Interviewer: The target is a 5-oxoprolinase subunit B family protein from Actinomycetes.

Target sequence: MTFAPGAGGVVRRLIGETLAGLDGDGAGAARAAGALVTIPVRYDGPDLAEVARRSGLTAAEVVSRHCAPTYVAEFIGFAPGFAYLGGLDPALRLPRLESPRTRVPAGAVGIAGDYTAVYPRPSPGGWLLLGTTTMTLFDLAEDPPTPLRAGARVRFEAIG

Starting nanobody, numbered sequentially: EVQLVESGGGLVQAGGSLRLSCAASGFTSSLIVSTWYRQAPGKEREWVAAITPDGSTSYADSVKGRFTISRDNSKNTVYLQMNSLKPEDTAVYYCNVLEIEGLDIRPQYWGQGTQVTVSS

Predicted starting complex, target first:
Amino acid sequence: MTFAPGAGGVVRRLIGETLAGLDGDGAGAARAAGALVTIPVRYDGPDLAEVARRSGLTAAEVVSRHCAPTYVAEFIGFAPGFAYLGGLDPALRLPRLESPRTRVPAGAVGIAGDYTAVYPRPSPGGWLLLGTTTMTLFDLAEDPPTPLRAGARVRFEAIG
Amino acid sequence: EVQLVESGGGLVQAGGSLRLSCAASGFTSSLIVSTWYRQAPGKEREWVAAITPDGSTSYADSVKGRFTISRDNSKNTVYLQMNSLKPEDTAVYYCNVLEIEGLDIRPQYWGQGTQVTVSS
């Protein structure tokens, strides 16, 4: 199992906080770290009820606690646009599935251990799936190709 | 058994430097993400920096340009070089490691922490 370093990313314009004037060129990626990415989520994931049961919460409380923090993209995995978002509520810090799913769809929003993340493309994975987003988080036509670079600030917003 | 030992903390005047070390043993994979966190008294734990298996680094805004994370694979040791220290950097610094398997994560491991105190 190996990482694929140097894979290109895709930039998406975000519907959340818009921060003009501080996206410096020549100053490196740090300039965008103050921008807030808001990701709309339909909490229809197949593991939502199980997460509620294991955490001792109702499904509504799971959703509320998943939406409340402002997360930080601590690092990017080998899949372009797959950011490991730190700051997960302690009640939601559950281990991944013992047997990963063979295919998790793009846009799936999951939790595992101390992290939450959004799958930018279909792939195998064992994260507990809380919901889905239709927001594009990796697009080669954008510059940068993903808003979820290291240091990015992220919130989730429940939608009906 | 995974073990993490932090060292290198201490008292330093503002503007000074320290180098923290995190020596790791007991891992079964070389796909390790190493992360530094810090916690000041009465505050929540704060992410500081991370280094991935491919050597990519990331930093919180509050430390970018002043702190550098690095790794010596021959010693299984991760370092945090802290320059231009400010009183606001005063905290217990914790090393964290995580094994990656595909996109999935395994349980994290934490060190005991090392105190950094920056006097004005």

All the complexes here are computer models, and the binding outcomes are predicted from them rather than measured.

What does T52V+P53F do to the starting nanobody, our first parent?

Designer: In the binder's CDR2, T52 rests against target F75, while P53 has no lasting contact. The pair is expected to reduce affinity sharply, and no reliable complex emerges. Valine is about threonine's size but lacks its hydroxyl, and phenylalanine replaces a rigid proline with a bulky ring, so either might disturb the loop.

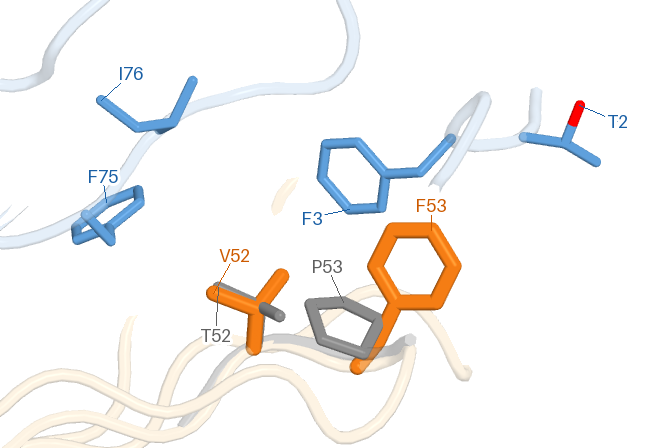
T52V+P53F on the parent's pose near target F75 and I76, with old side chains gray, new ones orange and target residues blue. Here and below, any dashes link polar atoms that lie close in one sampled model; only those that persist from model to model count as bonds in the text.

Interviewer: What about V33A+S58A+I105S?

Designer: V33 in CDR1 touches target F75, and S58 in CDR2 hydrogen-bonds to the backbone of target E74. I105 in CDR3 lies against target Y84, A112 and Y115, with a backbone bond to R96. This mutant is expected to reduce affinity greatly. Its placement is uncertain, plausibly because it gives up hydrophobic surface and a bonding hydroxyl at once.

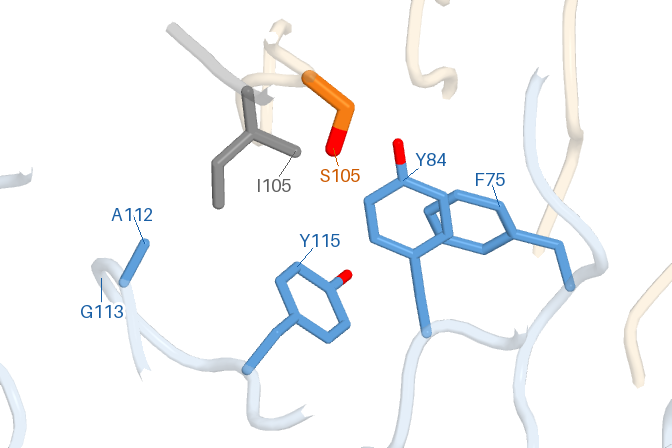
I105S beside target Y84, A112 and Y115.

Interviewer: And L31K+E101L?

Designer: L31 in CDR1 contacts target M1, and E101 in CDR3 forms a salt bridge with target R96. We expect a large reduction in affinity, and the model finds no convincing pose. Leucine cannot keep that bridge, and lysine brings charge to a nonpolar contact. Either could be responsible.

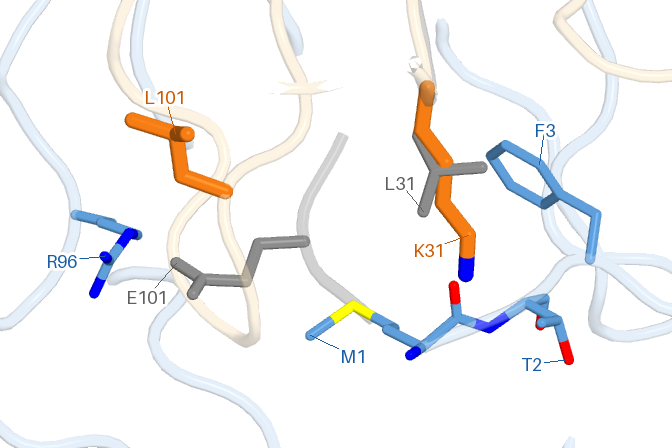
L31K+E101L on the parent's pose, with target M1 and R96.

Interviewer: How does L31N+S58R+Q108F fare?

Designer: Besides L31 on target M1 and S58 on target E74, this changes Q108 in CDR3, which touches target D114 and hydrogen-bonds to Y115. Affinity is expected to be much reduced. There is no trustworthy structure to inspect, but arginine may be too long for the serine's place against the target strand, and phenylalanine cannot make glutamine's bond.

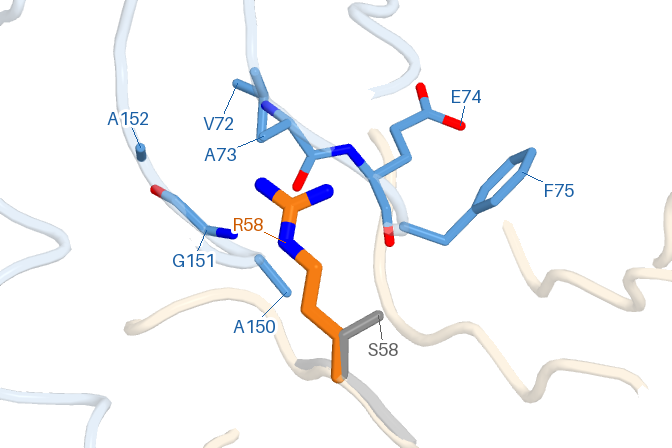
S58R on the parent's pose beside target V72, E74 and F75.

Interviewer: What happens with E101P+L103F?

Designer: E101 pairs with target R96. L103, also in CDR3, nestles against target F82 and Y119 while its backbone bonds to Y84 and W127. These mutations are expected to reduce affinity severely, and the binding mode is unresolved. Proline removes the charge and constrains the backbone, while phenylalanine may crowd its aromatic neighbours.

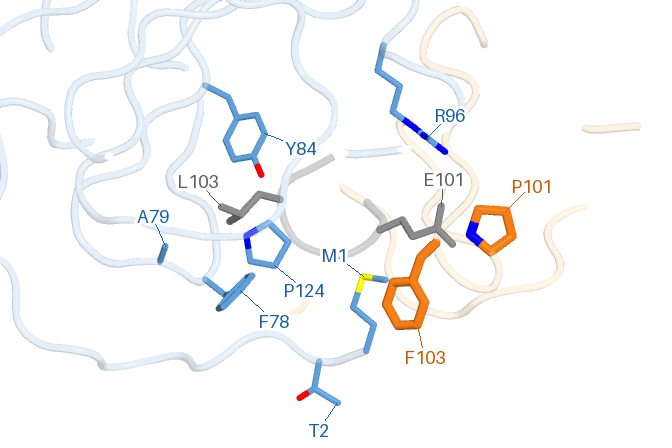
E101P+L103F on the parent's pose near target F78, Y84 and R96.

Interviewer: Take P53I+I100V+L103H.

Designer: P53 has no regular partner, I100 in CDR3 leans on target Y84, and L103 sits against target F82 and Y119. The combination is expected to reduce affinity. H103 keeps the leucine's contacts and adds a hydrogen bond to target S123, and binder D104 gains a salt bridge with target R96. However, I53 remains unengaged, the shorter V100 only grazes target Y84, and binder I105 loses its hold on target A112 and R96. Those losses may outweigh the new polar contacts.

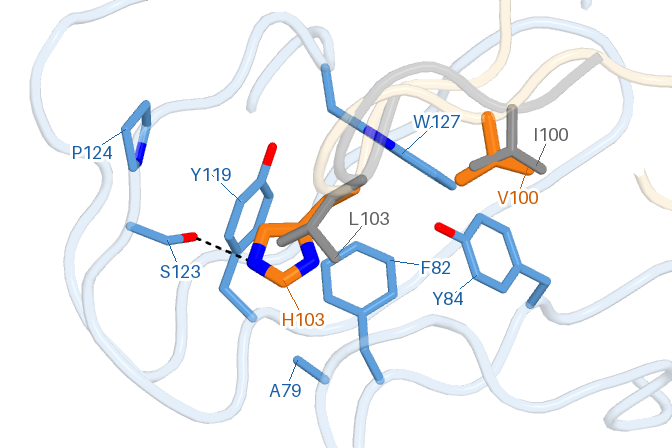
I100V+L103H among target F82, Y84, Y119 and S123.

Interviewer: And L103N+I105P?

Designer: L103 meets target F82 and Y119 and bonds through its backbone to Y84 and W127. I105 touches target Y84, A112 and Y115, with its backbone bonded to R96. This pair is expected to enhance affinity, and it becomes the parent.

N103 gives up packing on target Y119, but keeps F82 and both backbone bonds and adds a hydrogen bond to S123. P105 loses the target R96 bond and Y115 contact, and lies against Y84, A112 and W127. Binder L98 also reaches target Y84. Proline may stiffen the loop in a useful shape while asparagine supplies a compact polar group, though their contributions cannot be separated.

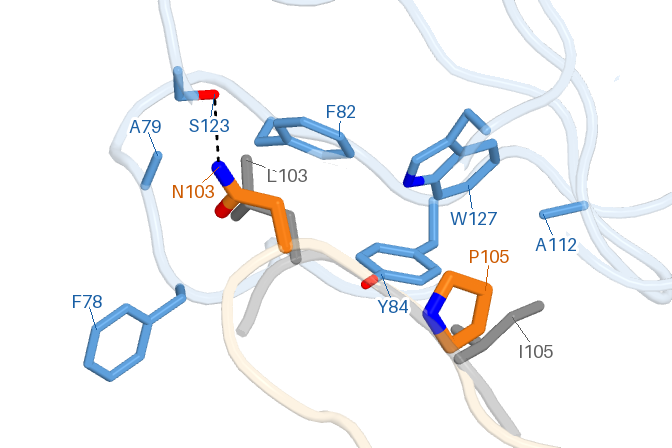
L103N+I105P with target F82, Y84, A112, S123 and W127.

Interviewer: What does E101Y+P105T do to that parent?

Designer: E101 now just brushes target R96, while P105 fits against target Y84, A112 and W127. A steep reduction in affinity is expected, with no dependable pose. Threonine would loosen the loop and put a hydroxyl among nonpolar groups, although the bulky tyrosine could also be at fault.

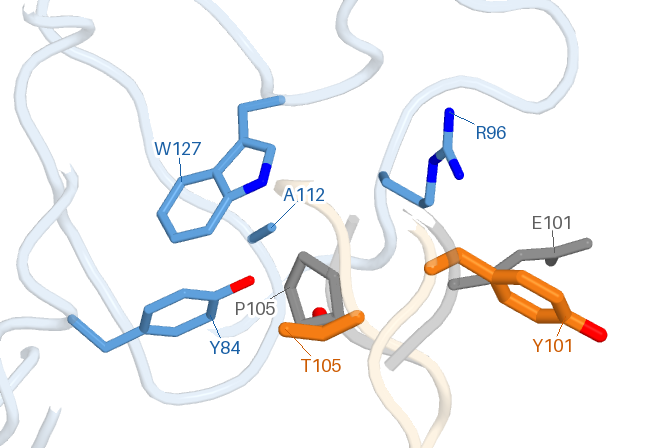
E101Y+P105T near target Y84, R96, A112 and W127.

Interviewer: How about P105V+Q108W?

Designer: P105 occupies that same patch, and Q108 touches target D114 and Y115, hydrogen-bonding to the latter. The mutant is expected to reduce affinity markedly and cannot be placed with confidence. Valine stays nonpolar, so the lost proline ring or the size of tryptophan seems a likelier cause than polarity at 105.

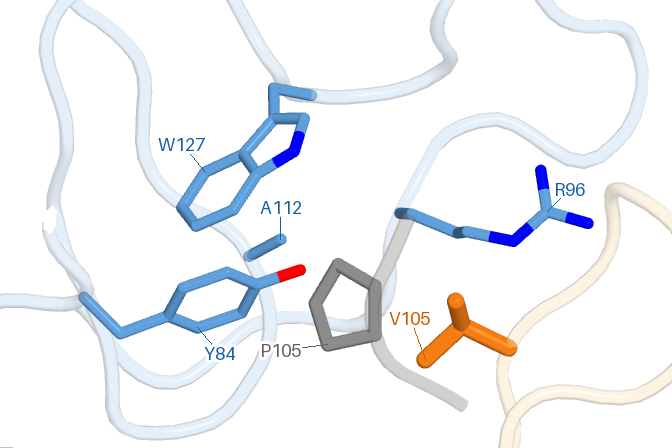
P105V on the parent's pose, facing target Y84, A112 and W127.

Interviewer: What comes of L31N+Q108S?

Designer: In this parent, L31 contacts target F78, and Q108 lies on target D114 and Y115. Together the mutations are expected to enhance affinity, so both are carried forward. The pose moves, N31 has no steady partner, S108 scarcely reaches target D114, and binder L98 leaves target Y84. These lost contacts don't explain the gain, though smaller polar side chains might let the binder settle better.

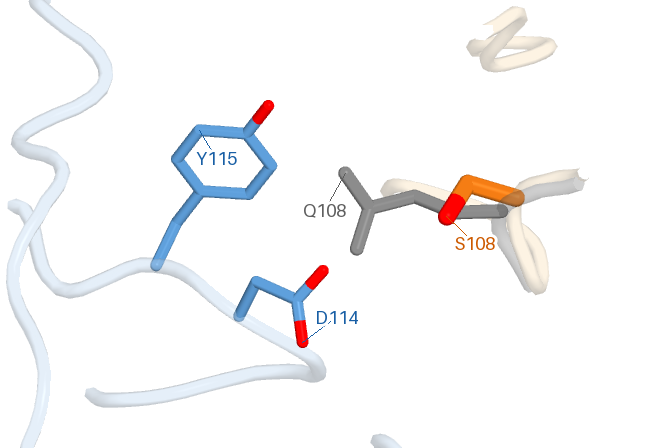
Q108S beside target D114 and Y115.

Interviewer: And V33T+L98G+E101V?

Designer: V33 rests on target F75, L98 in CDR3 rests on target Y115, and E101 skims target R96. Here we expect greatly reduced affinity, and no credible complex forms in the model. Threonine makes an aromatic contact more polar, and glycine removes a side chain while freeing the backbone. Both could undermine packing, and valine's part is unclear.

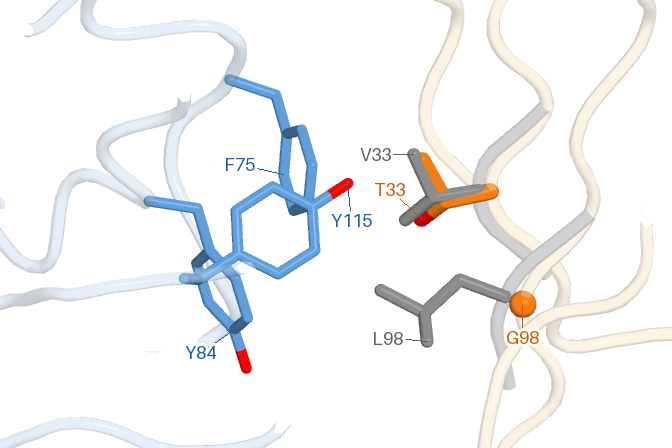
V33T+L98G on the parent's pose near target F75, Y84 and Y115.

Interviewer: What about D54G+D104A+P107K?

Designer: D54 in CDR2 and P107 in CDR3 have no persistent contacts. D104 touches target R96 and G125 and hydrogen-bonds to the backbone of G126. Affinity is expected to be enhanced, making this the new parent.

G54 and K107 stay unengaged, while A104 tucks against target R96, G126 and W127. The pose shifts, bringing binder L98 onto target F75 and binder N103 onto target F78, and the backbone of binder E101 bonds to target R96. Alanine may fit closely without the cost of burying a charge, but the other mutations could also help by reshaping their loops.

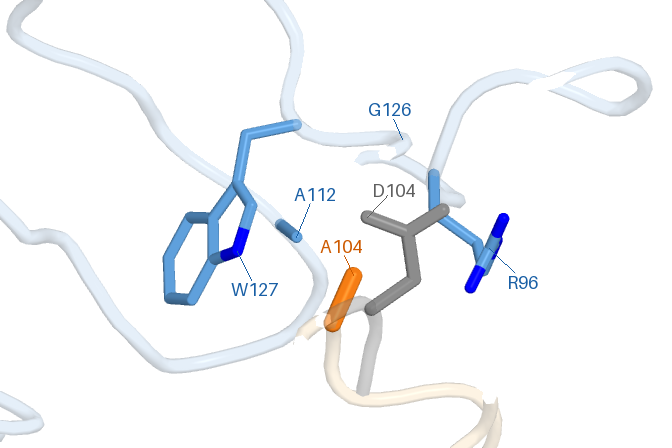
D104A by target R96, G126 and W127, with the old binder laid onto the new pose.

Interviewer: How does I100V+P105R compare?

Designer: I100 spans target F75 and Y84, and P105 touches target Y84, A112, Y115 and W127. The pair is expected to reduce affinity substantially, leaving the pose in doubt. Valine shortens a hydrophobic contact, and arginine would push a long, positive side chain into a mostly nonpolar patch near target R96.

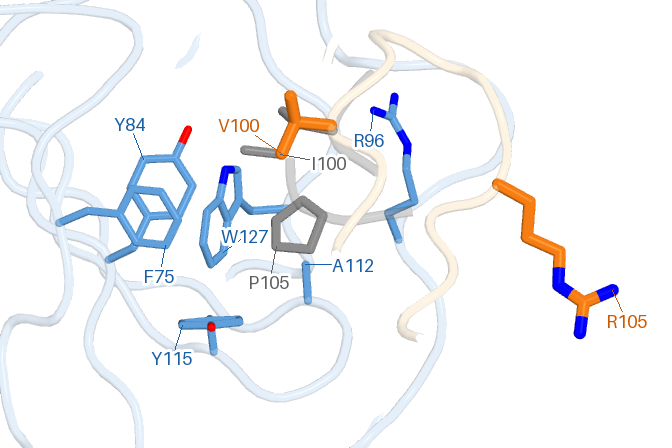
I100V+P105R on the parent's pose, with target F75, Y84, R96 and W127.

Interviewer: And T35R+N103L+A104V?

Designer: T35 in CDR1 hardly contacts target E74. N103 packs against target F78 and F82 and hydrogen-bonds to Y119, W127 and the P124 backbone, besides its own backbone bonds. A104 meets target R96, G126 and W127. A large reduction in affinity is expected.

R35 gains a salt bridge with target E74 and a bond to Y115, but the pose shifts. Binder Y37 loses its packing on target E74 and its bond to Y115, and binder W47 leaves target G151. L103 keeps only the backbone bonds, and V104 loses target W127. Several CDR residues gain contact with target F78, yet that apparently cannot offset the lost framework contacts and asparagine bonds.

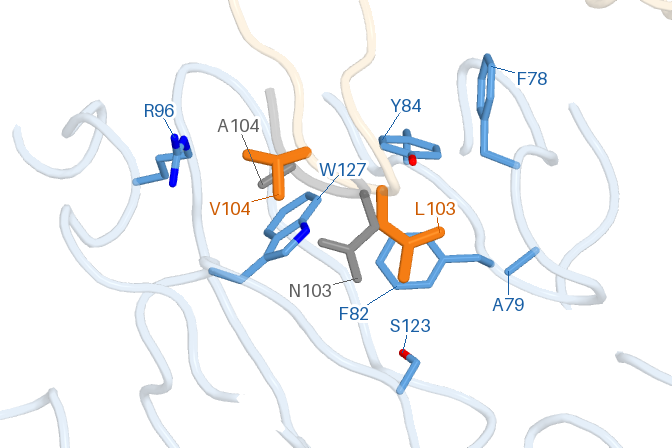
N103L+A104V near target F78, F82, R96 and W127.

Interviewer: What does S58L+N103V give?

Designer: S58 bonds to the backbone of target E74, and N103 has its network with target Y119, P124 and W127. This mutant is expected to reduce affinity heavily. Its arrangement is uncertain, but neither new side chain can hydrogen-bond, which probably weakens two separate anchors.

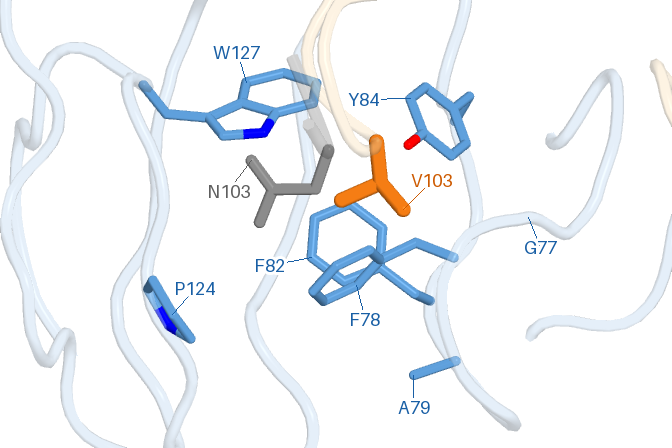
N103V on the parent's pose among target F78, F82, P124 and W127.

Interviewer: And T52I+L98I+S108F?

Designer: T52 and L98 both touch target F75, L98 also meets Y115, and S108 lightly contacts target D114. The expected result is strongly reduced affinity, without a reliable pose. Extra bulk at 52 or 108 may obstruct the fit, and isoleucine branches closer to the backbone than leucine, which could alter packing at 98.

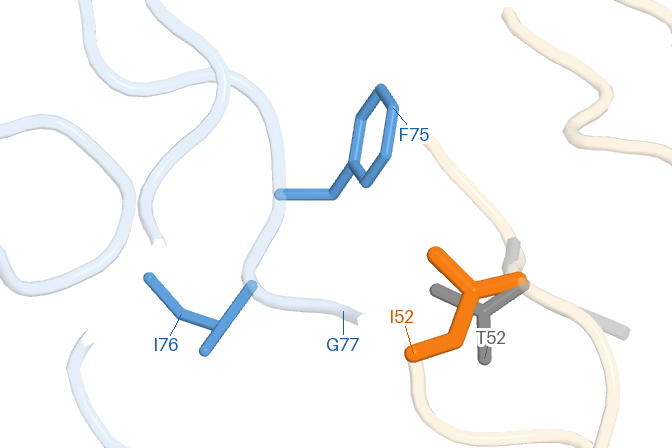
T52I on the parent's pose beside target F75, I76 and G77.

Interviewer: What happens with T52F+A104Y?

Designer: T52 lies on target F75, and A104 sits against target R96, G126 and W127. Affinity is expected to be reduced by a wide margin. The model settles on no clear complex, perhaps because one or both sites lack room for a ring.

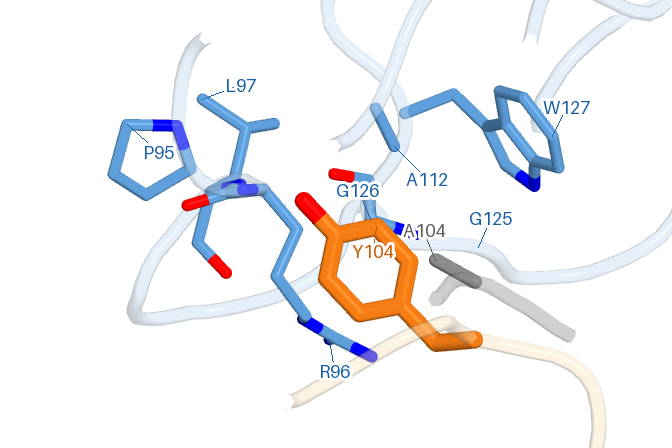
A104Y on the parent's pose near target R96, G126 and W127.

Interviewer: How about E101D+S108Y?

Designer: E101 bonds through its backbone to target R96, and S108 is at the edge of target D114. These mutations are expected to reduce affinity considerably. D101 forms a salt bridge with target R96, and Y108 lies along target G113, D114 and Y115, bonding to the D114 backbone. But the pose shifts and binder P105 loses target Y84, so the added contacts may come at the expense of the central fit.

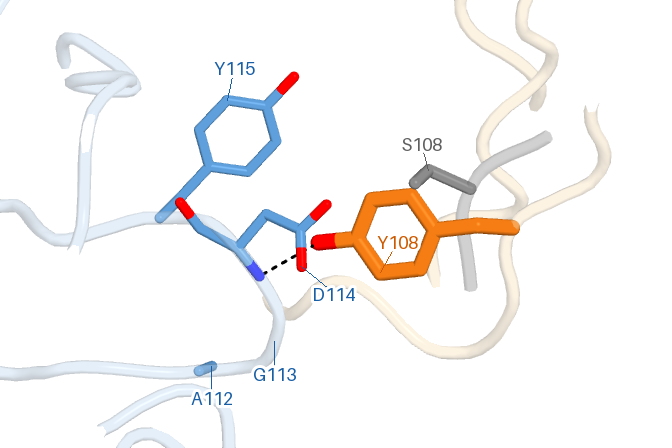
S108Y alongside target G113, D114 and Y115.

Interviewer: Which design comes out best overall?

Designer: The one carrying L31N+D54G+L103N+D104A+I105P+P107K+Q108S. It is expected to enhance affinity greatly over the start, and its modelled interface is confident.

Its sequence: EVQLVESGGGLVQAGGSLRLSCAASGFTSSNIVSTWYRQAPGKEREWVAAITPGGSTSYADSVKGRFTISRDNSKNTVYLQMNSLKPEDTAVYYCNVLEIEGNAPRKSYWGQGTQVTVSS

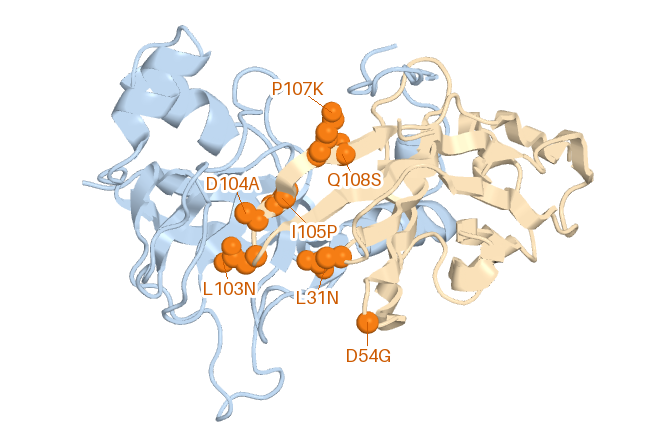
The whole final complex, with the target pale blue, the binder pale orange and side chains that differ from the start as orange spheres.

Interviewer: What does this target want from a binder?

Designer: The predictions favor a compact CDR3 against the target's aromatic residues. That means asparagine at binder position 103, bonding to target Y119, P124 and W127, then alanine at 104 against target R96, G126 and W127, and proline at 105 against target Y84, A112, Y115 and W127.

They also favor keeping binder V33, A50, T52, L98 and I100 as small or aliphatic partners around target F75. Binder S58 and framework Y37 supply hydrogen bonds to target E74, while framework W47 covers target V72 and G151. A small polar residue suits binder position 108.

The models argue against aromatic rings at binder positions 52, 104 and 108, replacing P105 or S58, and trimming the hydrophobic contacts. They also caution against gaining a salt bridge at the cost of existing packing. Since every mutant combines mutations, these preferences are inferred from patterns, and none is established for a single residue.